Fitting a minibinder to a helical face of ATP phosphoribosyltransferase

A strip of hydrophobic side chains bordered by charges poses two problems at once. A binder has to cover the greasy middle, and it has to meet the lysines, arginines and carboxylates at the rim, where water competes for every polar group. The site on ATP phosphoribosyltransferase, the first enzyme of histidine biosynthesis, was such a surface. All structures and outcomes here were computed, and none was tested in the laboratory.

Target sequence: MKIVDIITESSTKLIANKKSWAEPDKRNDIQEIKTLLLAVIEARGKVLIDLNVHEKNLDAVIEALPAMKKPTVSKLYKSDYYAVETVISKNNINILIPKLKAMGAEDILELDISKIVH

Starting binder sequence: HSSREMMYLFVEPILRMASRLVAELFRDAEDRDVLRRISRVERALNNAEDALFIAERLDTERAVDALIDALKNLYNALEQFEEEEDAAAAQ

This is the structural model for those sequences.
């Protein structure tokens, strides 16, 4: 086996290895797995809060919610009440719920979250 | 079902995807350094699989915390693998 043949064979293997990693399938698979792992990790320790509140108390309740994310606000059918939904940390929940109830929030639901994809 | 049970149901297929990926990476690897980098991912995967097995059976907050830590380690191992392979390809 000549030295030229050895060098050519090594270059072919190197090129094949770089092409294999560069192929979209494996890179895409890693990205899909990372996205799903992060979704499970980020949902740990958070809950979805859903409450109803009369329009007269709506602004005060929204202001009391954590400032990091704007809540979903929906007017209830044939009502002066609004449904308010937001994601909050479980660390805050035990302090926050009594405060919201005192401000007029009703039917407060705490829902577990399996995944959060940002 | 509990929220923890739903988490286990979501995690299991993620780890199966990772297991298939690791097998494919080993099949295509011909370089000792690449094999070593894949082995670090495989170890993080095995640890996550063990943590899931334990968490499913104990179903405690501590076991779930250990599972989450193992998932973070797997995430970081995959990220490190990408970075090291990208650096090797750039040489």
């Amino acid at each position: 086996m000549k030295i030229v043949d050895i060098i050519t064979e090594s270059s072919t293997k190197l090129i094949a290895n770089k092409k294999s990693w560069a192929e979209p399938d494996k890179r895409n698979d890693i990205q899909e797995i990372k996205t799903l792992l992060l979704a499970v990790i980020e949902a740990r320790g958070k809950v979805l809060i859903d409450l109803n509140v009369h329009e007269k108390n709506l602004d005060a309740v929204i202001e009391a919610l954590p400032a990091m994310k704007k809540p979903t606000v929906s007017k209830l059918y044939k009502s002066d009440y609004y449904a308010v939904e937001t994601v909050i940390s479980k660390n805050n929940i035990n302090i926050l719920i009594p405060k919201l109830k005192a401000m007029g929030a009703e039917d407060i639901l705490e829902l577990d979250i399996s995944k959060i994809v940002h | 079902h509990s929220s923890r049970e739903m988490m286990y149901l979501f995690v299991e297929p993620i780890l199966r995807m990772a297991s298939r990926l690791v097998a494919e990476l080993f099949r295509d690897a011909e370089d000792r350094d690449v094999l070593r980098r894949i082995s670090r991912v495989e170890r993080a995967l095995n640890n996550a699989e063990d943590a899931l097995f334990i968490a499913e059976r104990l179903d405690t907050e501590r076991a779930v915390d250990a599972l989450i830590d193992a998932l973070k380690n797997l995430y970081n191992a995959l990220e490190q693998f990408e970075e090291e392979e990208d650096a090797a390809a750039a040489q």

The 91-residue binder laid its first and third helices along the target's Ile30, Ile33, Leu36, Leu37, Val40 and Ile41. The target's Trp21, Lys26 and Arg27 lay toward one end, and its Arg44 and a loop carrying Ser114 and Lys115 toward the other. Each mutant was compared with the reference, meaning the best design up to that point.

The first mutant had threonine in place of the binder's Val11 and isoleucine in place of its Leu71, and predicted binding was unchanged. On the first helix, threonine only grazed the target's Val40, which valine had packed against. On the third, isoleucine covered the target's Leu37 and Ile41 as leucine had. Neither replacement was kept.

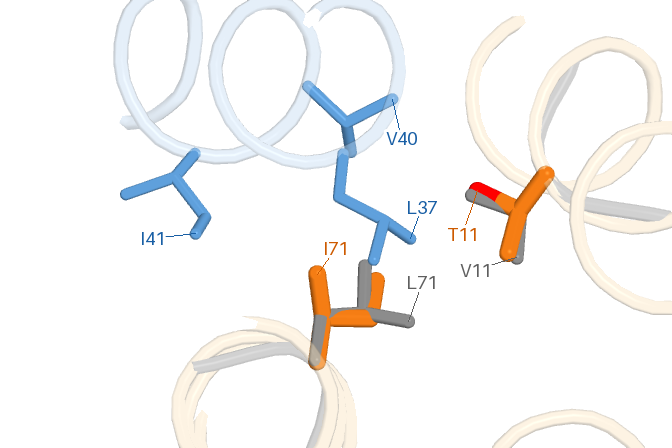
Binder replacements Val11 to threonine and Leu71 to isoleucine near target Leu37, Val40 and Ile41, with old side chains gray, new ones orange and target residues blue. In every panel, a dashed line is a polar contact in that particular model; some don't hold up in repeat predictions, and the text doesn't count them.

Glutamine in place of Lys72 and lysine in place of Glu85, both on the binder's third helix, scored level with the reference. The new side chains still lay against the target's Ile41 and Trp21, respectively, which suggested that these contacts relied more on their carbon atoms than on charge. The starting design remained the reference.

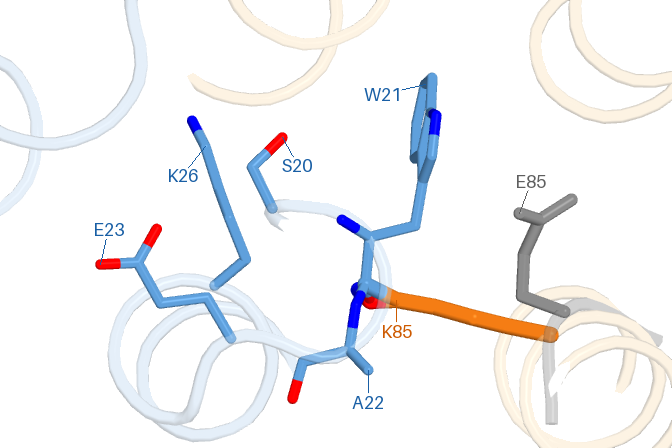
Lysine in place of binder Glu85, with target Trp21, Glu23 and Lys26.

With serine in place of the binder's Glu24 and glutamate in place of its Val34, predicted affinity was higher. Glu24, on the first helix, had sat close to the target's Asp29, pairing two negative charges. The small, neutral serine removed that pairing and just brushed the target's Lys26. On the second helix, valine had made no steady contact, and glutamate only skimmed the target's Ser20. Relief of repulsion was a plausible cause, though the replacements came together. Both entered the reference.

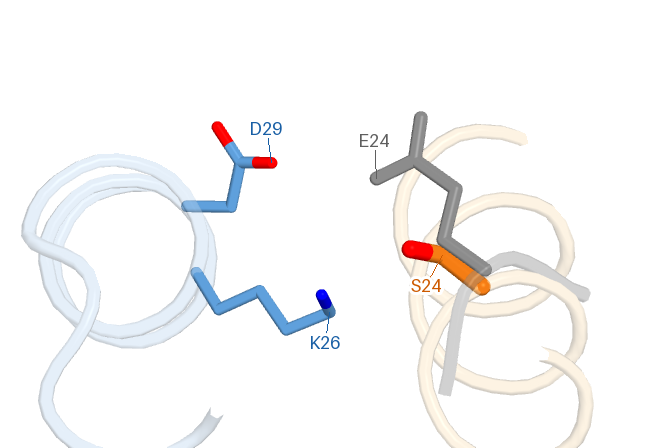
Serine in place of binder Glu24, with target Lys26 and Asp29.

Leucine in place of the binder's Val11 and alanine in place of its Glu85 made no real difference to predicted binding. Leucine still met the target's Val40, and even alanine reached its Trp21. The binder shifted, its Phe10 leaving the target's Ser114 for Leu36 and Val40, but this seemed an even trade, and the mutant was set aside.

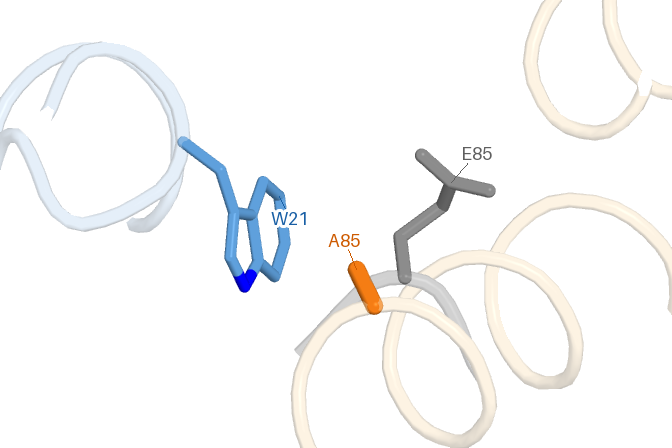
Alanine in place of binder Glu85, with target Trp21.

Glutamate in place of the binder's Ile68 was predicted to stabilize the complex. From the third helix, isoleucine had packed against the target's Ile41 and Arg44. Glutamate kept the Ile41 contact and formed a salt bridge with Arg44, a sensible arrangement where a hydrophobic patch meets a positive charge. Other contacts moved too, with the binder's Met7 reaching Arg44 and its Ile14 reaching the target's Val40, so the bridge may not have been the whole cause. This became the reference.

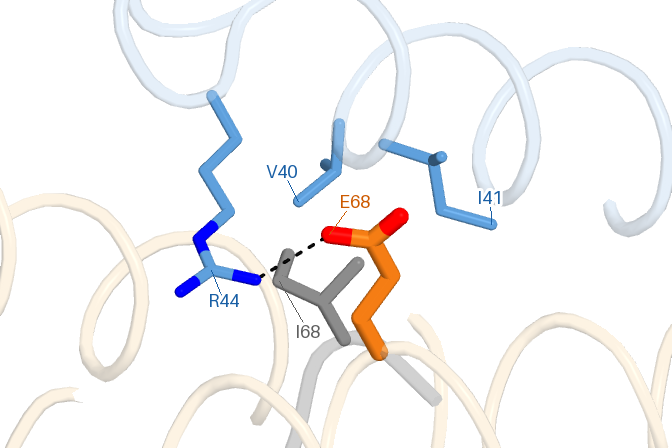
Glutamate in place of binder Ile68, with target Val40, Ile41 and Arg44.

Alanine in place of the binder's Leu21 and serine in place of its Asp86 left predicted affinity about where it was. On the first helix, alanine scarcely reached the target's Ile30 and Ile33, which leucine had covered. Late in the third helix, serine gave up aspartate's hydrogen bond to the target's Trp21 and salt bridge to its Arg27. The contacts did not explain why these losses cost so little. Neither replacement was retained.

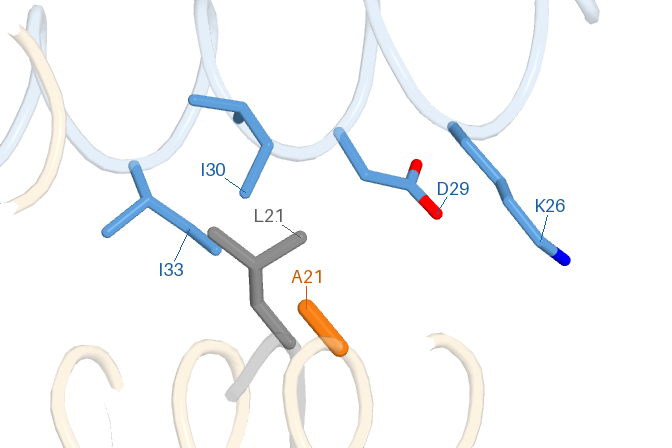
Alanine in place of binder Leu21, with target Ile30 and Ile33.

The mutant with glutamine in place of the binder's Phe10 scored above the reference. On the first helix, phenylalanine had rested against the target's Ser114. Glutamine kept that contact, packed against the target's Val40 and made a hydrogen bond to its Lys115, while the binder's Met6 settled against the target's Asp112 and Ser114. A flexible side chain with a polar tip probably suited this polar loop better than an aromatic ring. Gln10 was carried forward.

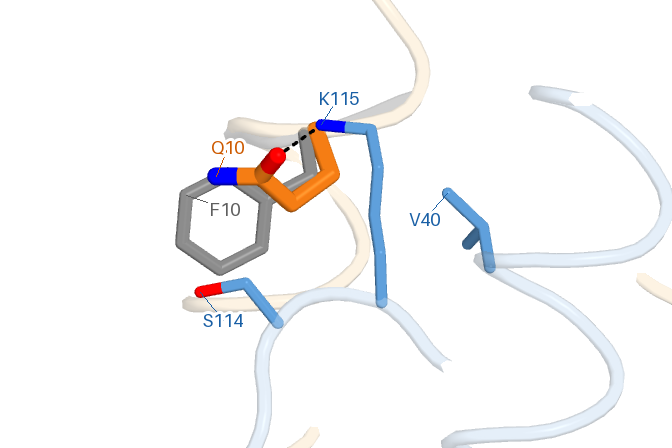
Glutamine in place of binder Phe10, with target Val40, Ser114 and Lys115.

Putting isoleucine back in place of the binder's Glu68 left predicted binding essentially unchanged. The salt bridge to the target's Arg44 reverted to packing, the binder's Tyr75 regained the target's Leu37, and its Met6 lost the target loop. The earlier advantage of glutamate therefore seemed either modest or dependent on the rest of the sequence. Glu68 stayed.

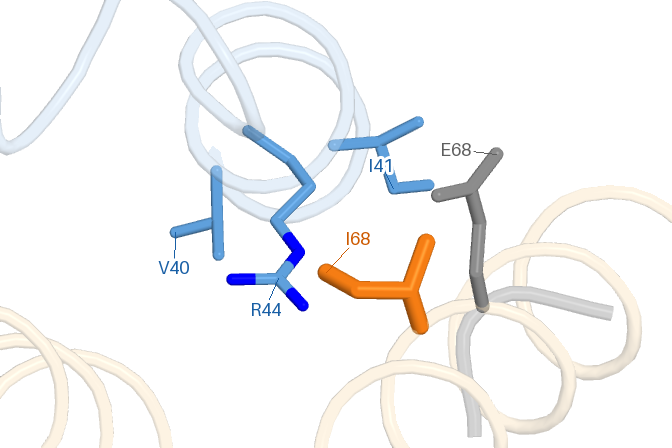
Isoleucine in place of binder Glu68, with target Val40, Ile41 and Arg44.

Glutamate in place of both Gln10 and Asp86 of the binder scored alongside the reference. Glu10 turned the hydrogen bond with the target's Lys115 into a salt bridge but no longer packed against its Val40. Glu86, one carbon longer than aspartate, lost the bond to the target's Trp21 and only brushed its Arg27. The effects may have been small or may have cancelled, and neither replacement was adopted.

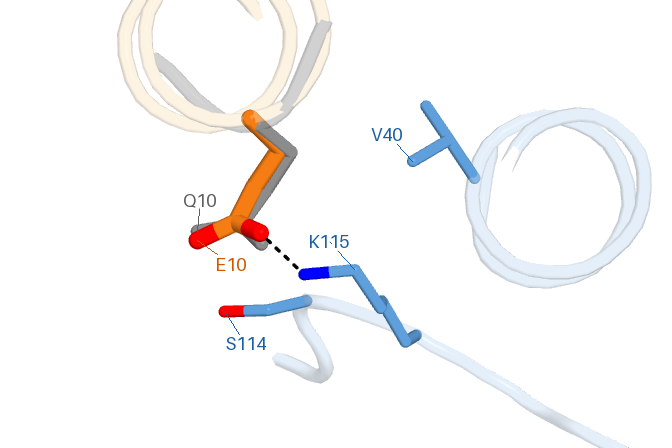
Glutamate in place of binder Gln10, with target Val40, Ser114 and Lys115.

Arginine in place of the binder's Glu79 was predicted neither to stabilize nor to destabilize the complex. This third-helix glutamate had formed a salt bridge with the target's Lys34, whereas arginine hardly met it. The binder's Glu82 also paired with that lysine, perhaps making Glu79 dispensable. The reference stood.

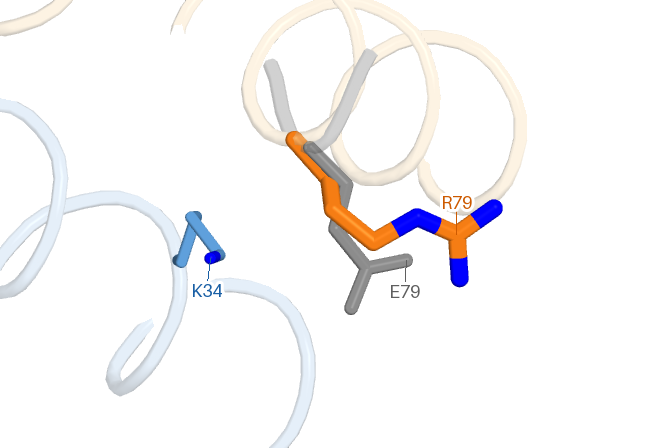
Arginine in place of binder Glu79, with target Lys34.

With glutamine in place of the binder's Glu85, predicted affinity held steady. The amide packed against the target's Trp21 as the acid had, another sign that charge mattered little here. It was not kept.

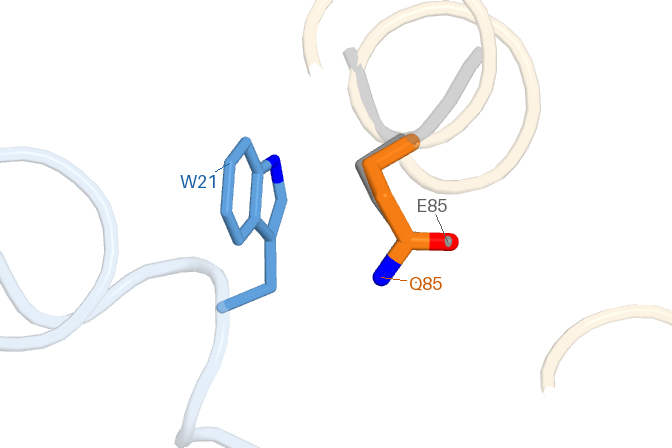
Glutamine in place of binder Glu85, with target Trp21.

Methionine in place of the binder's Asp86 also left predicted binding unchanged. It made no lasting contact, so the links to the target's Trp21 and Arg27 disappeared. Such exposed polar bonds may do little more than replace bonds to water. Asp86 remained.

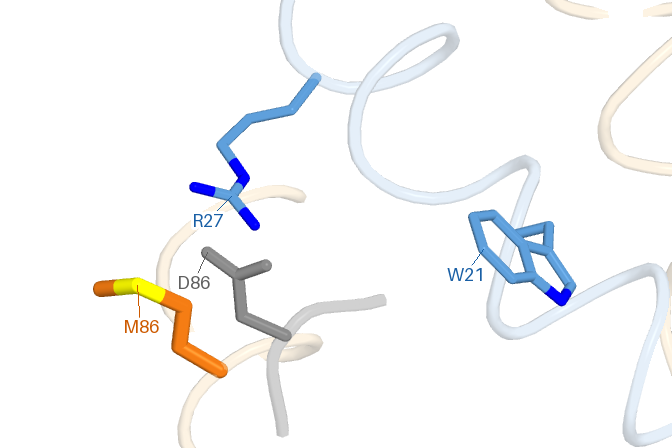
Methionine in place of binder Asp86, with target Trp21 and Arg27.

Phenylalanine in place of the binder's Glu85 scored about the same as the reference. The ring lay against the target's Glu23 and Arg27 instead of its Trp21, and the binder's Glu82 and Asp86 lost that tryptophan too. The added bulk apparently just rearranged the rim, and it was not carried forward.

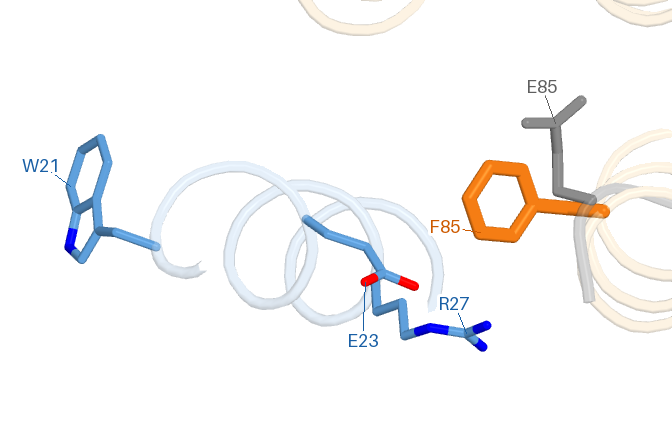
Phenylalanine in place of binder Glu85, with target Trp21, Glu23 and Arg27.

Predicted affinity was unmoved by arginine in place of the binder's Glu34. Where glutamate had skimmed the target's Ser20, arginine reached from the second helix to form a salt bridge with the target's Glu23. The binder's Glu85 now sat near that same negative charge, however, and contacts to the target's Trp21 were lost, possibly offsetting the gain. The reference was retained.

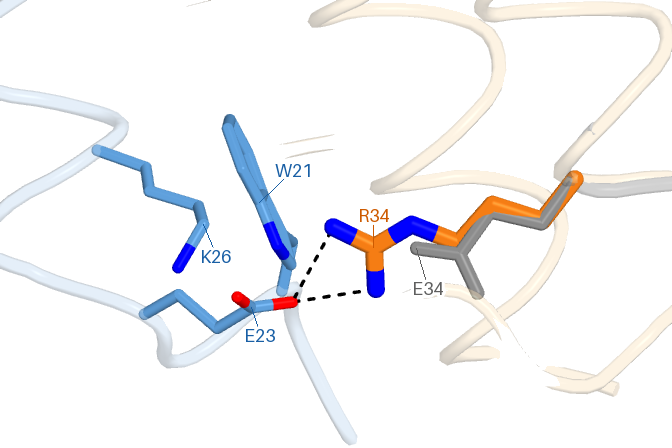
Arginine in place of binder Glu34, with target Trp21, Glu23 and Lys26.

Glycine in place of the binder's Glu34 brought no change in predicted binding. The faint contact with the target's Ser20 went with the side chain. This hinted that Ser24 had mattered more in the earlier pair, although serine was never tried alone. Glu34 stayed.

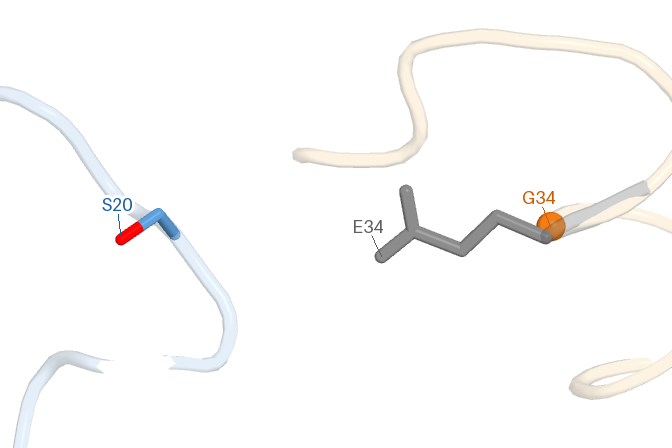
Glycine in place of binder Glu34, with target Ser20.

Valine in place of the binder's Ile14 and serine in place of its Tyr75 scored even with the reference. On the first helix, valine still covered the target's Leu36 and Leu37. On the third, serine only grazed the target's Lys34 and Leu38, where tyrosine had packed. The contacts left it unclear why losing the ring was tolerated, and both replacements were dropped.

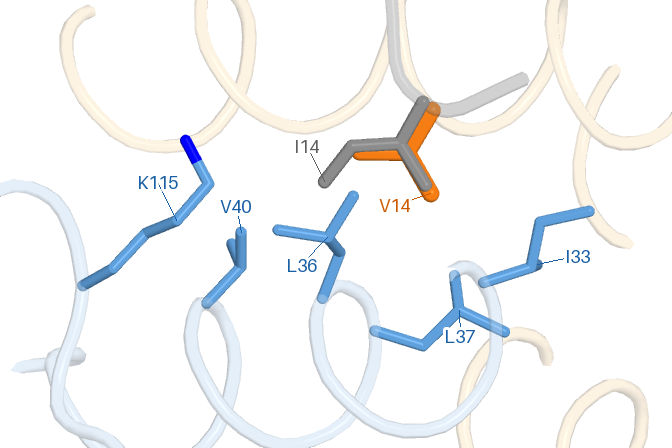
Valine in place of binder Ile14, with target Ile33, Leu36, Leu37 and Val40.

Isoleucine in place of the binder's Glu61 left predicted affinity much as before. This third-helix position lost its salt bridge to the target's Arg44, but the binder's Asp65 and Glu68 also paired with that arginine and may have sufficed. Glu61 was kept.

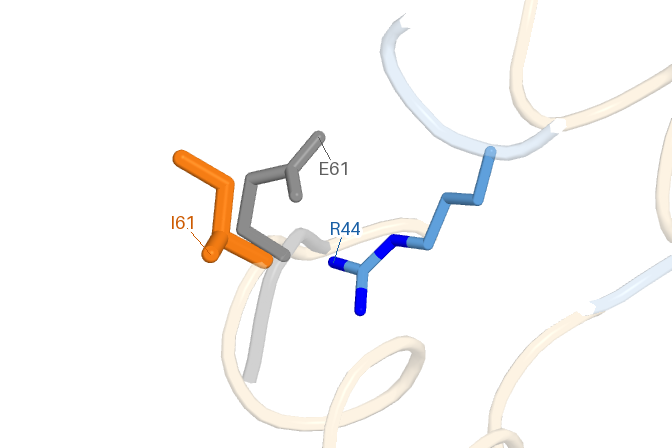
Isoleucine in place of binder Glu61, with target Arg44.

The best design overall carried Gln10, Ser24, Glu34 and Glu68. It scored far above the starting binder, and its interface was predicted with confidence.

Final binder sequence: HSSREMMYLQVEPILRMASRLVASLFRDAEDRDELRRISRVERALNNAEDALFIAERLDTERAVDALEDALKNLYNALEQFEEEEDAAAAQ

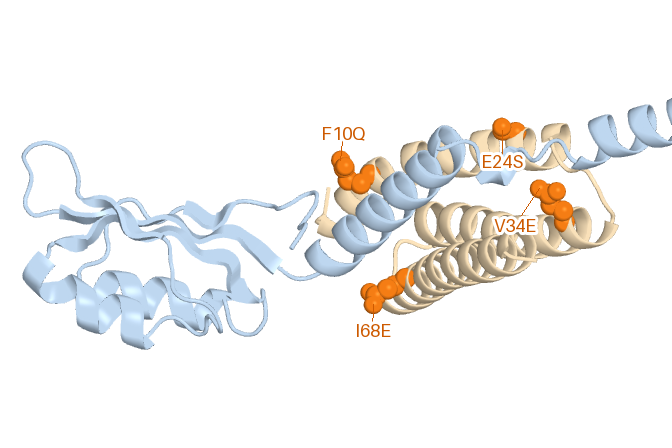
The final complex, with the target pale blue, the binder pale orange and the side chains that differ from the start as orange spheres.

The predictions favored a hydrophobic center with a polar rim matched to the target's charges. Binder residues Met7, Ile14, Met17, Ala18, Leu21, Leu71, Leu74, Leu78 and Phe81 covered the target's nonpolar strip, although many were never varied and positions 14 and 21 tolerated smaller side chains. At the rim, the clearest preference was for a polar side chain, glutamine in the best design, at binder position 10 beside the target's Lys115. Acidic residues suited the target's Arg44, with some doubt about how much Glu68 added, and a small neutral residue appeared to suit binder position 24.

The things to avoid, on the same computed evidence, were an aromatic ring at binder position 10 and, less certainly, a negative charge beside the target's Asp29. Binder positions 34, 61, 79, 85 and 86 accepted quite different side chains, and neither extra bulk at 85 nor a new salt bridge from 34 improved predicted binding.